# Mutating a minibinder against a Desulfovibrio SPOR domain-containing protein

The target was a SPOR domain-containing protein from Desulfovibrio.

Target sequence: ASNARNAATPSAAQNQGQAPGATATQEQLYDYVFQAAAFKGEDDANRLRKRLEGRGLRTRLQKSGKVQLVMINLRGTERDADNLREELKRMKLGAPIQTSKKAVPGKSRKTAR

Starting binder sequence: NVKKVTLVAQEGGIYIFEDEDGNDLDLSKIAKEISEKEAERILDKGEENYFVFKDKKNKKYYYMEIPDSELRGKNFEQMIDYIAEKLAKLLN

Folding the sequences together gives this model.
Amino acid sequence: ASNARNAATPSAAQNQGQAPGATATQEQLYDYVFQAAAFKGEDDANRLRKRLEGRGLRTRLQKSGKVQLVMINLRGTERDADNLREELKRMKLGAPIQTSKKAVPGKSRKTAR
Amino acid sequence: NVKKVTLVAQEGGIYIFEDEDGNDLDLSKIAKEISEKEAERILDKGEENYFVFKDKKNKKYYYMEIPDSELRGKNFEQMIDYIAEKLAKLLN
């Protein structure tokens, strides 16, 4: 399994999309943080980080105990997050762990329907 | 005897753990060995209770079912600690 079960944040419970029948022309913006991978060695973590940045993604390393976490920061709609998940799947990186999803106060993005 | 298990890497849904000396765990004693193609199939399905492991030296894949009730409420670090302790207990 791609470990879809994140112990802290079950993905299915926190990743509601827009209802298809909604007539909304604006979508809520969120600041997402995803964990794409964890590595003991910084060199391997940086190799992945550079690969992700080459695809236009914003990344950083976050040390957690003895491992390096490769994190992706995304400001976007739920659709943008779904697109990121699909891109990571196409890259053979599996489903990332969503560690944070915070609404951007007073901000929405109008998207083409 | 294995005294301590630690995470080496988690990427693509695959987990690599090692013992206190940096050696591979004897996963064949406690998990089902699977092919790389079976591992990919499991990861593509994304079934919540299944975990895919890989050893470093022999490049073999394994899987283990860990019920949701054992992981509920844990963050990543807590989950990794739980799995590491589970592996250590099963190997001893």

All structures and effects on binding described here were predicted by computation, not measured.

## G12T/L71V/N75F

The first mutant changed three loop residues of the binder. G12 lightly touched target K92, L93 and G94, while L71 and N75 had no steady contact. The combination was predicted to be very harmful, and the starting design remained the template. No reliable binding pose emerged, and the damage could not be assigned to any one mutation.

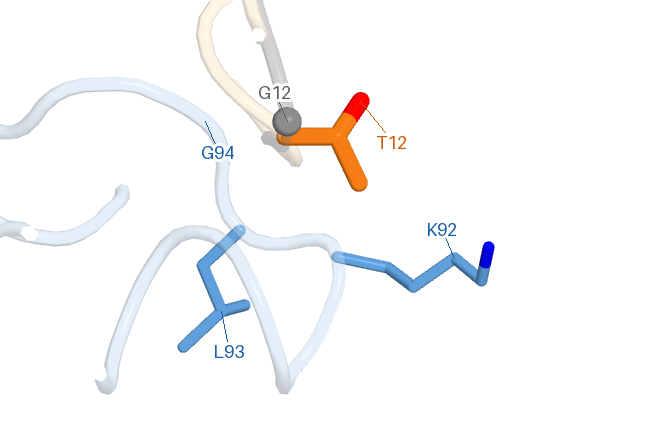
G12T, with the old residue in gray, the new side chain in orange and target K92, L93 and G94 in blue. In every panel, a dashed line is a polar contact in that particular model; the discussion ignores those that don't recur across predictions.

## L7F

L7, in the binder's first strand, grazed target A38, K40 and V67. Replacing it with phenylalanine was predicted to be harmless, and the template stayed as it was. The ring packed against target A38, F39 and V67, suggesting that this nonpolar patch had room for a larger group, though filling it brought no clear gain.

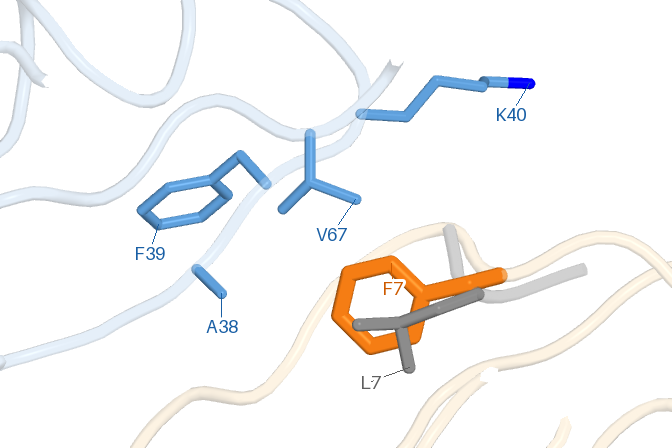
L7F beside target A38, F39, K40 and V67.

## L7E/E11K/Y50H

Along with L7, this mutant altered binder E11, which rested against target A37, F39 and L93, and Y50, a third-strand residue without steady target contact. The prediction was strongly harmful. The binder could no longer be placed with confidence. A new charge beside nonpolar surface at position 7 was one plausible cause, but the mutations were not separated.

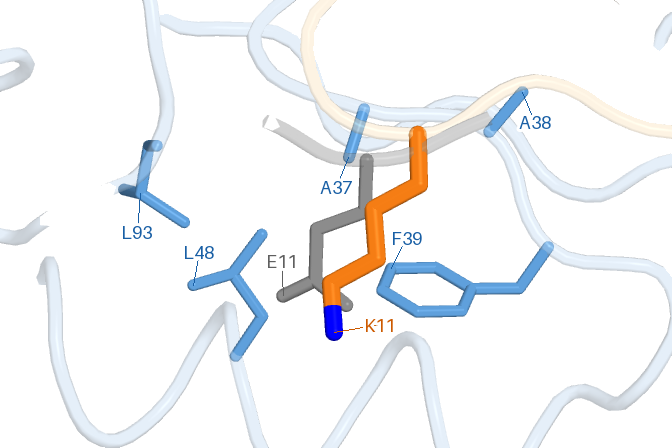
E11K near target A37, A38, F39, L48 and L93.

## V8S

Binder V8, in the first strand, shared a backbone hydrogen bond with target K40. Serine here was predicted to be harmful, and it gave no dependable pose. Serine offers the same backbone groups, but β-branched valine favors an extended conformation more strongly, so the mutation may have loosened the strand that presented them.

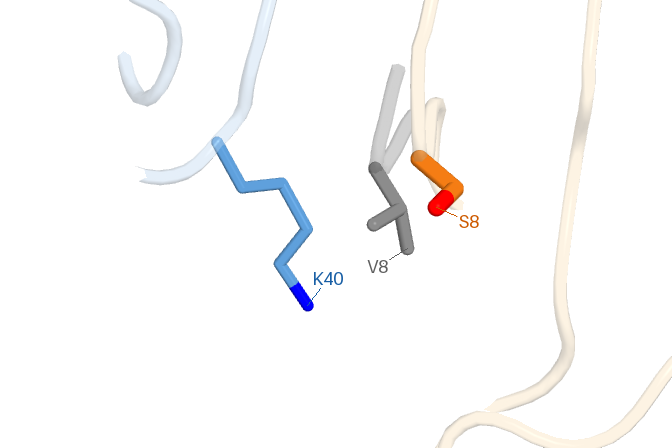
V8S next to target K40.

## L7M

Methionine replaced binder L7, with its slight contacts to target A38, K40 and V67. The change was predicted to be neutral and was not kept. M7 lay against target A38 and V67, but the binder shifted and its E18 lost a salt bridge to target K40. The gain and loss may have cancelled.

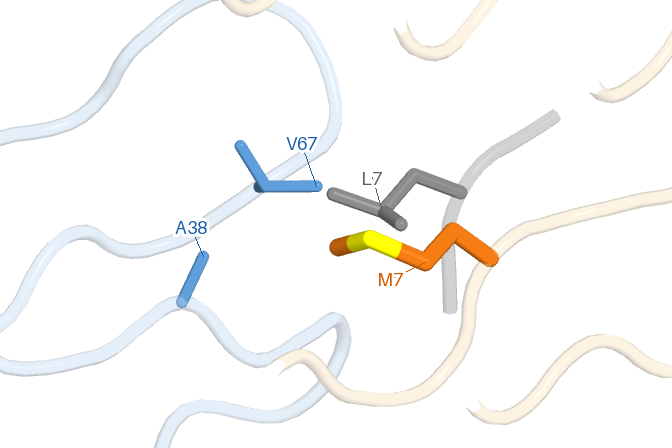
L7M beside target A38 and V67.

## E11M

In the binder's first strand, E11 held a charged side chain against target A37, F39 and L93. Methionine was predicted to be helpful, and this mutant became the template. M11 packed only on A37, so added contact did not explain the gain. More likely, it avoided the cost of stripping water from a carboxylate beside hydrophobic residues.

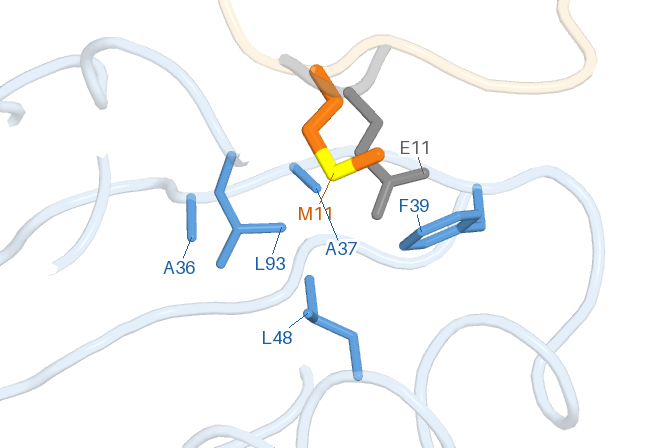
E11M among target A36, A37, F39, L48 and L93.

## G13S

Binder loop residue G13 had no steady contact with the target. Its mutation to serine was predicted to be helpful and was carried forward with E11M.

S13 made no steady contact either, but the pose moved. Binder E40 formed a salt bridge with target K92, binder L43 packed against target G94, and binder D44 gained a backbone hydrogen bond to target K89, while binder M11 left target A37. Serine is less flexible than glycine and may have acted indirectly by shaping the loop.

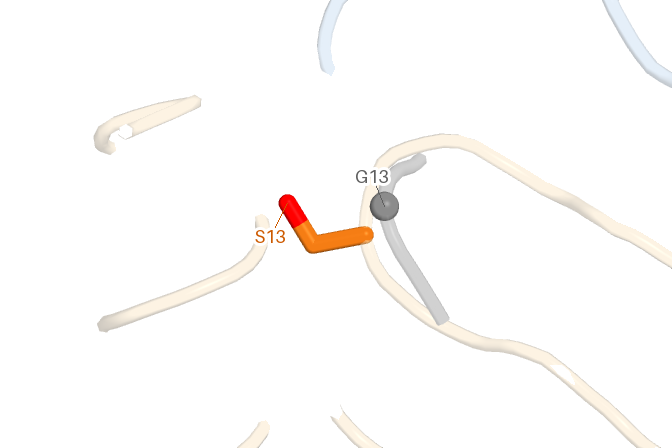
G13S, with no target residue near enough to be drawn.

## G12M

In the new template, binder G12 made a backbone hydrogen bond with target L93. Introducing methionine was predicted to be very harmful, and no credible pose was found. The loop, as it sat in this template, may have been unable to accommodate a side chain there.

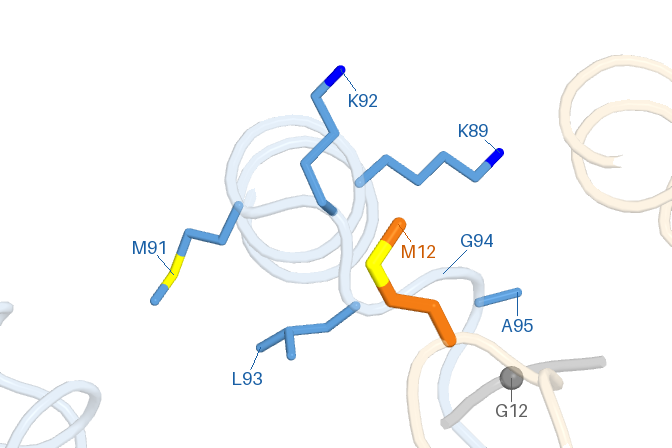
G12M laid onto the template's pose, near target K89, M91, K92, L93, G94 and A95.

## E77Y

E77, on the binder's second helix, brushed target S64 and G65. For tyrosine, the predicted effect was severely harmful. Y77 nevertheless packed against and hydrogen-bonded to target S64, and binder M11 reached target F39. These added contacts did not explain the result.

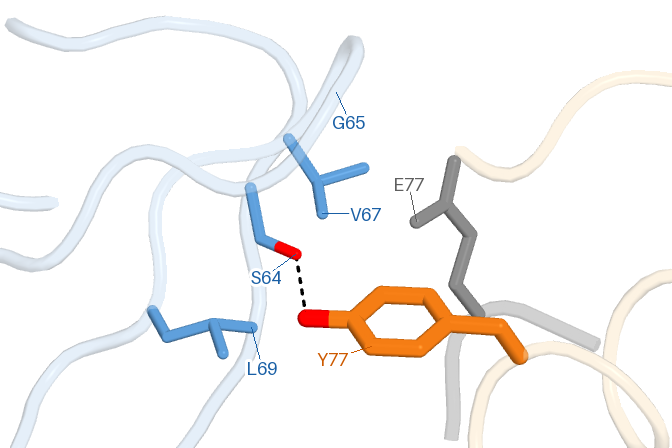
E77Y beside target S64, G65, V67 and L69.

## A9V/E18R/L43I

All three binder residues touched the target: first-strand A9 packed on F39, second-strand E18 formed a salt bridge with K40, and first-helix L43 lay against L93 and G94. Together, the mutations were predicted to be highly harmful.

V9 still met target F39, but R18 had no steady partner and I43 only grazed target A95. Binder Q10 and M11 gained packing, while the polar links from binder V8, E40 and D44 disappeared. Reversing the charge opposite target K40 may have contributed, although it was not tested alone.

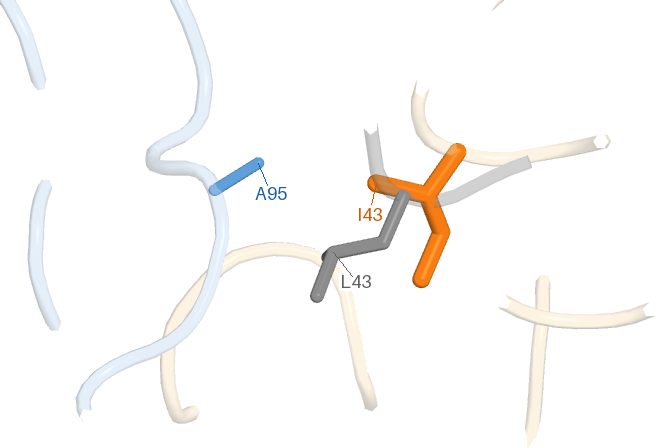
L43I near target A95, with the old binder laid onto the new pose.

## E40P

Binder E40, in the first helix, formed the salt bridge with target K92. Proline was predicted to be very harmful. P40 had no steady contact, and in the shifted pose binder L43 and D44 lost their links to target G94 and K89, although binder Q10 and M11 gained packing. Proline lacks both the charge and a backbone amide hydrogen, so it may have disturbed the helix as well as removing the bridge.

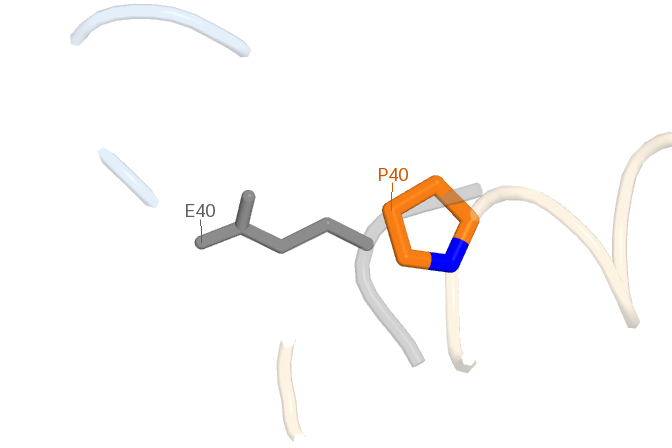
E40P, with the old binder laid onto the new pose and no target residue close enough to draw.

## A9K/E47Y/K59G

Binder A9 rested on target F39, whereas E47, in a loop, and K59, in the fourth strand, lacked steady target contacts. This set was predicted to be strongly harmful. K9 kept the F39 contact, but the binder moved, gaining packing through Q10 and M11 and losing links to target K40, K92 and G94. Any of the mutations could have been responsible, including the glycine, which tends to destabilize strands.

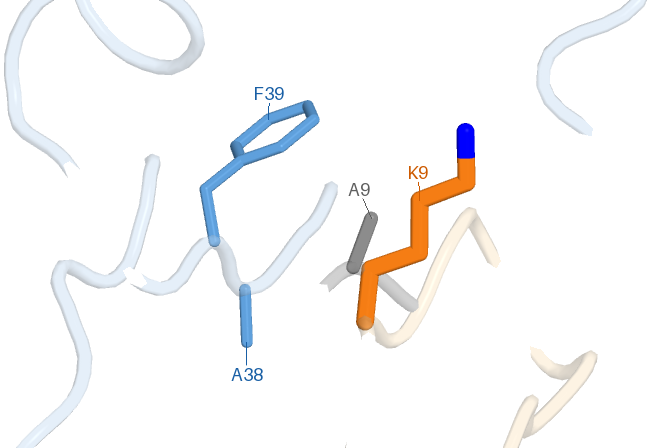
A9K beside target A38 and F39.

## L7K

Lysine took the place of binder L7, which lightly contacted target A38, K40 and V67. The mutation was predicted to be very harmful, leaving no reliable pose. Phenylalanine and methionine had been tolerated here, whereas both mutants with a charge at this position fared badly, suggesting that the site needed a nonpolar side chain.

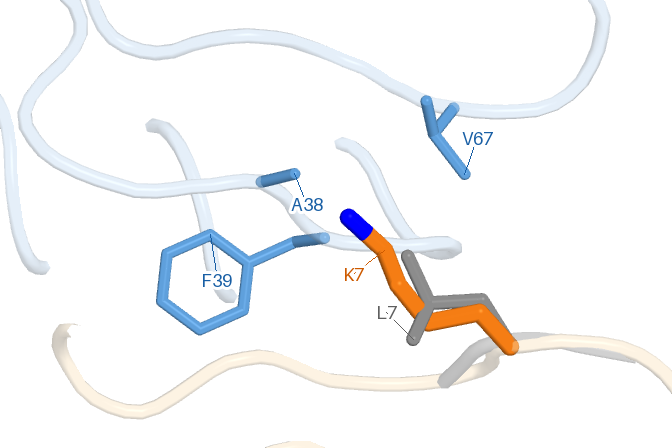
L7K laid onto the template's pose, beside target A38, F39 and V67.

## L7F/A9K/G12M

In the template, binder L7 grazed target A38, K40 and V67, binder A9 packed on target F39, and binder G12 bonded to the backbone of target L93. Changing all three was predicted to be helpful, and the mutant became the template.

F7 packed against target A38, and K9 against target F39. M12 made a backbone hydrogen bond with target A36 and nestled among A36, L88, L93, G94, A95 and P96, a largely nonpolar pocket suited to a flexible hydrophobic chain. Binder Q10 gained a hydrogen bond to the backbone of target Q35 and packing on A37 and A38. Binder K4 no longer lay near the like charge of target K66, while binder V8 and E18 lost their bonds to target K40.

G12M alone had been predicted to be very harmful, and L7F neutral in the starting design. The benefit therefore seemed to depend on the combination, perhaps because one or both strand mutations let methionine reach the pocket.

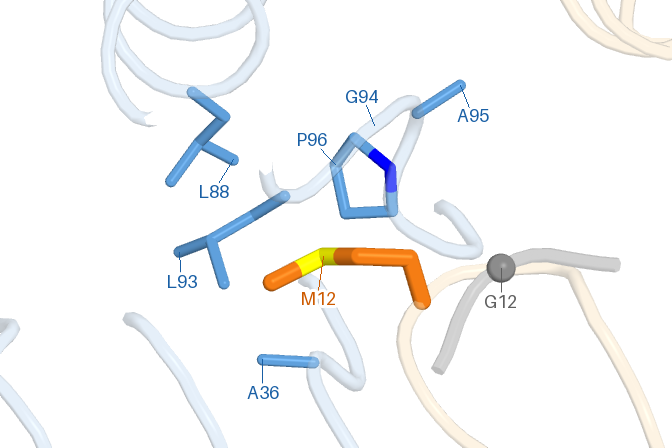
G12M among target A36, L88, L93, G94, A95 and P96.

## M12Y

Binder M12 occupied the pocket lined by target A36, L88 and L93 through P96. Exchanging it for tyrosine was predicted to be severely harmful. Y12 kept the backbone bond to A36 but packed only on L93 and G94, and a new hydrogen bond from binder N75 to target S64 did not compensate. The rigid ring probably could not follow the pocket's shape as methionine had.

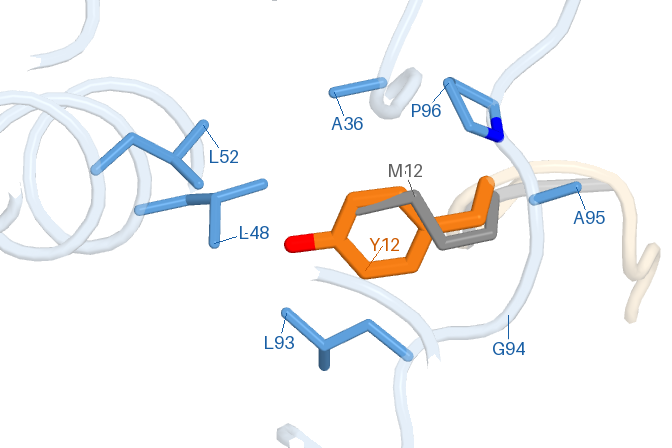
M12Y near target A36, L48, L52, L93, G94, A95 and P96.

## L43E

By this stage, binder L43 only skimmed target A95. Glutamate was predicted to be harmless but offered no clear advantage and was not adopted. E43 packed against A95, presumably with its charge still exposed to water.

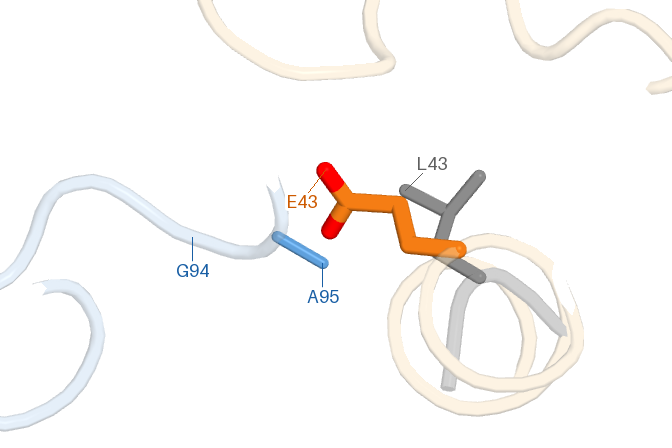
L43E beside target G94 and A95.

## Y15E/E40V/F76L

Binder Y15, in the second strand, and E40 made slight contacts with target I97 and K89, respectively. Binder F76, in the second helix, packed against target Q35, A38, V67 and L69. The triple mutation was predicted to be very harmful, and no trustworthy pose remained. Losing the aromatic ring at 76 or adding a charge at 15 could have mattered, but neither was isolated.

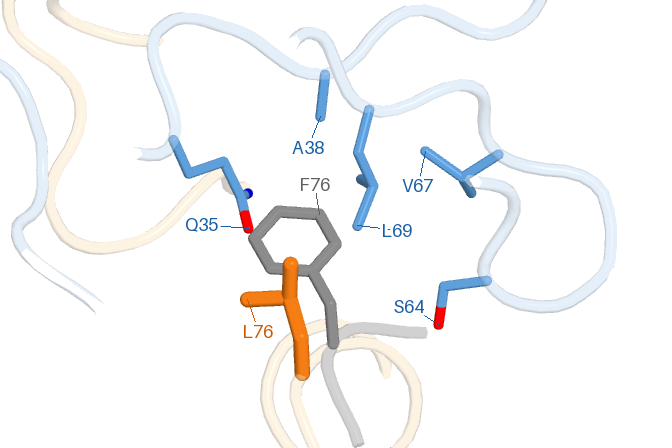
F76L laid onto the template's pose, near target Q35, A38, S64, V67 and L69.

## E40H

Binder E40 now only brushed target K89. With histidine, the predicted effect was neutral, and the template was retained. H40 had no steady target contact. Unlike the earlier proline, histidine could fit a helix and had no salt bridge to break, which probably explained the tolerance.

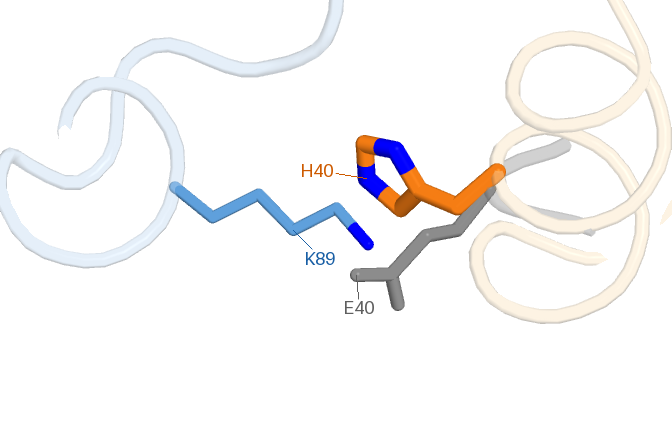
E40H near target K89.

## The resulting design

The best design carried L7F/A9K/E11M/G12M/G13S. It was predicted to bind far better than the starting design, with a confidently modelled interface.

Final binder sequence: NVKKVTFVKQMMSIYIFEDEDGNDLDLSKIAKEISEKEAERILDKGEENYFVFKDKKNKKYYYMEIPDSELRGKNFEQMIDYIAEKLAKLLN

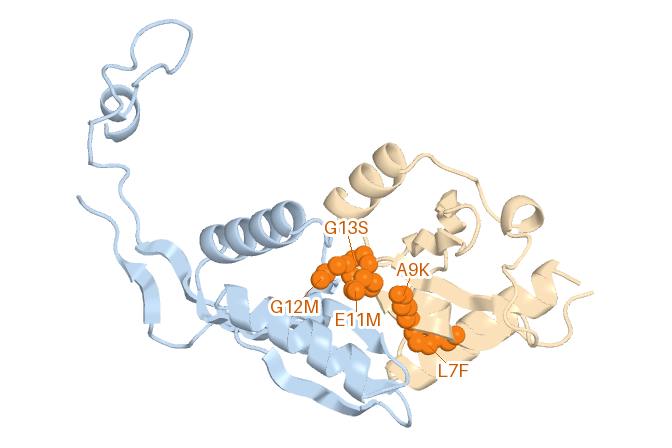
The final complex, with the target in pale blue, the binder in pale orange and side chains that differ from the start as orange spheres.

## What the target wanted from a binder

The predictions favored a strand and loop that hydrogen-bonded to the target's backbone: binder Q10 to target Q35 and A38, binder M12 to target A36, and binder S13 to target A95 and P96. Along this segment of the binder, they favored a nonpolar residue at 7, strand-forming valine at 8, methionine over glutamate at 11 and small, polar serine at 13. Flexible, hydrophobic methionine at 12 filled the pocket around target L88 and L93, but helped only in the company of binder F7 and K9, which packed on target A38 and F39.

The binder's helices completed the modelled interface. Aromatic F76 covered target Q35, A38, V67 and L69, acidic D44 paired with target K89, and E77 met the target's S64 to K66 segment. Binder positions 40 and 43 tolerated polar replacements in the final design.

The predictions argued against a charge at binder position 7, serine at 8, tyrosine at 12 or 77, and proline at 40. They also favored judging each mutation in its context, since extra contacts did not always bring a predicted gain.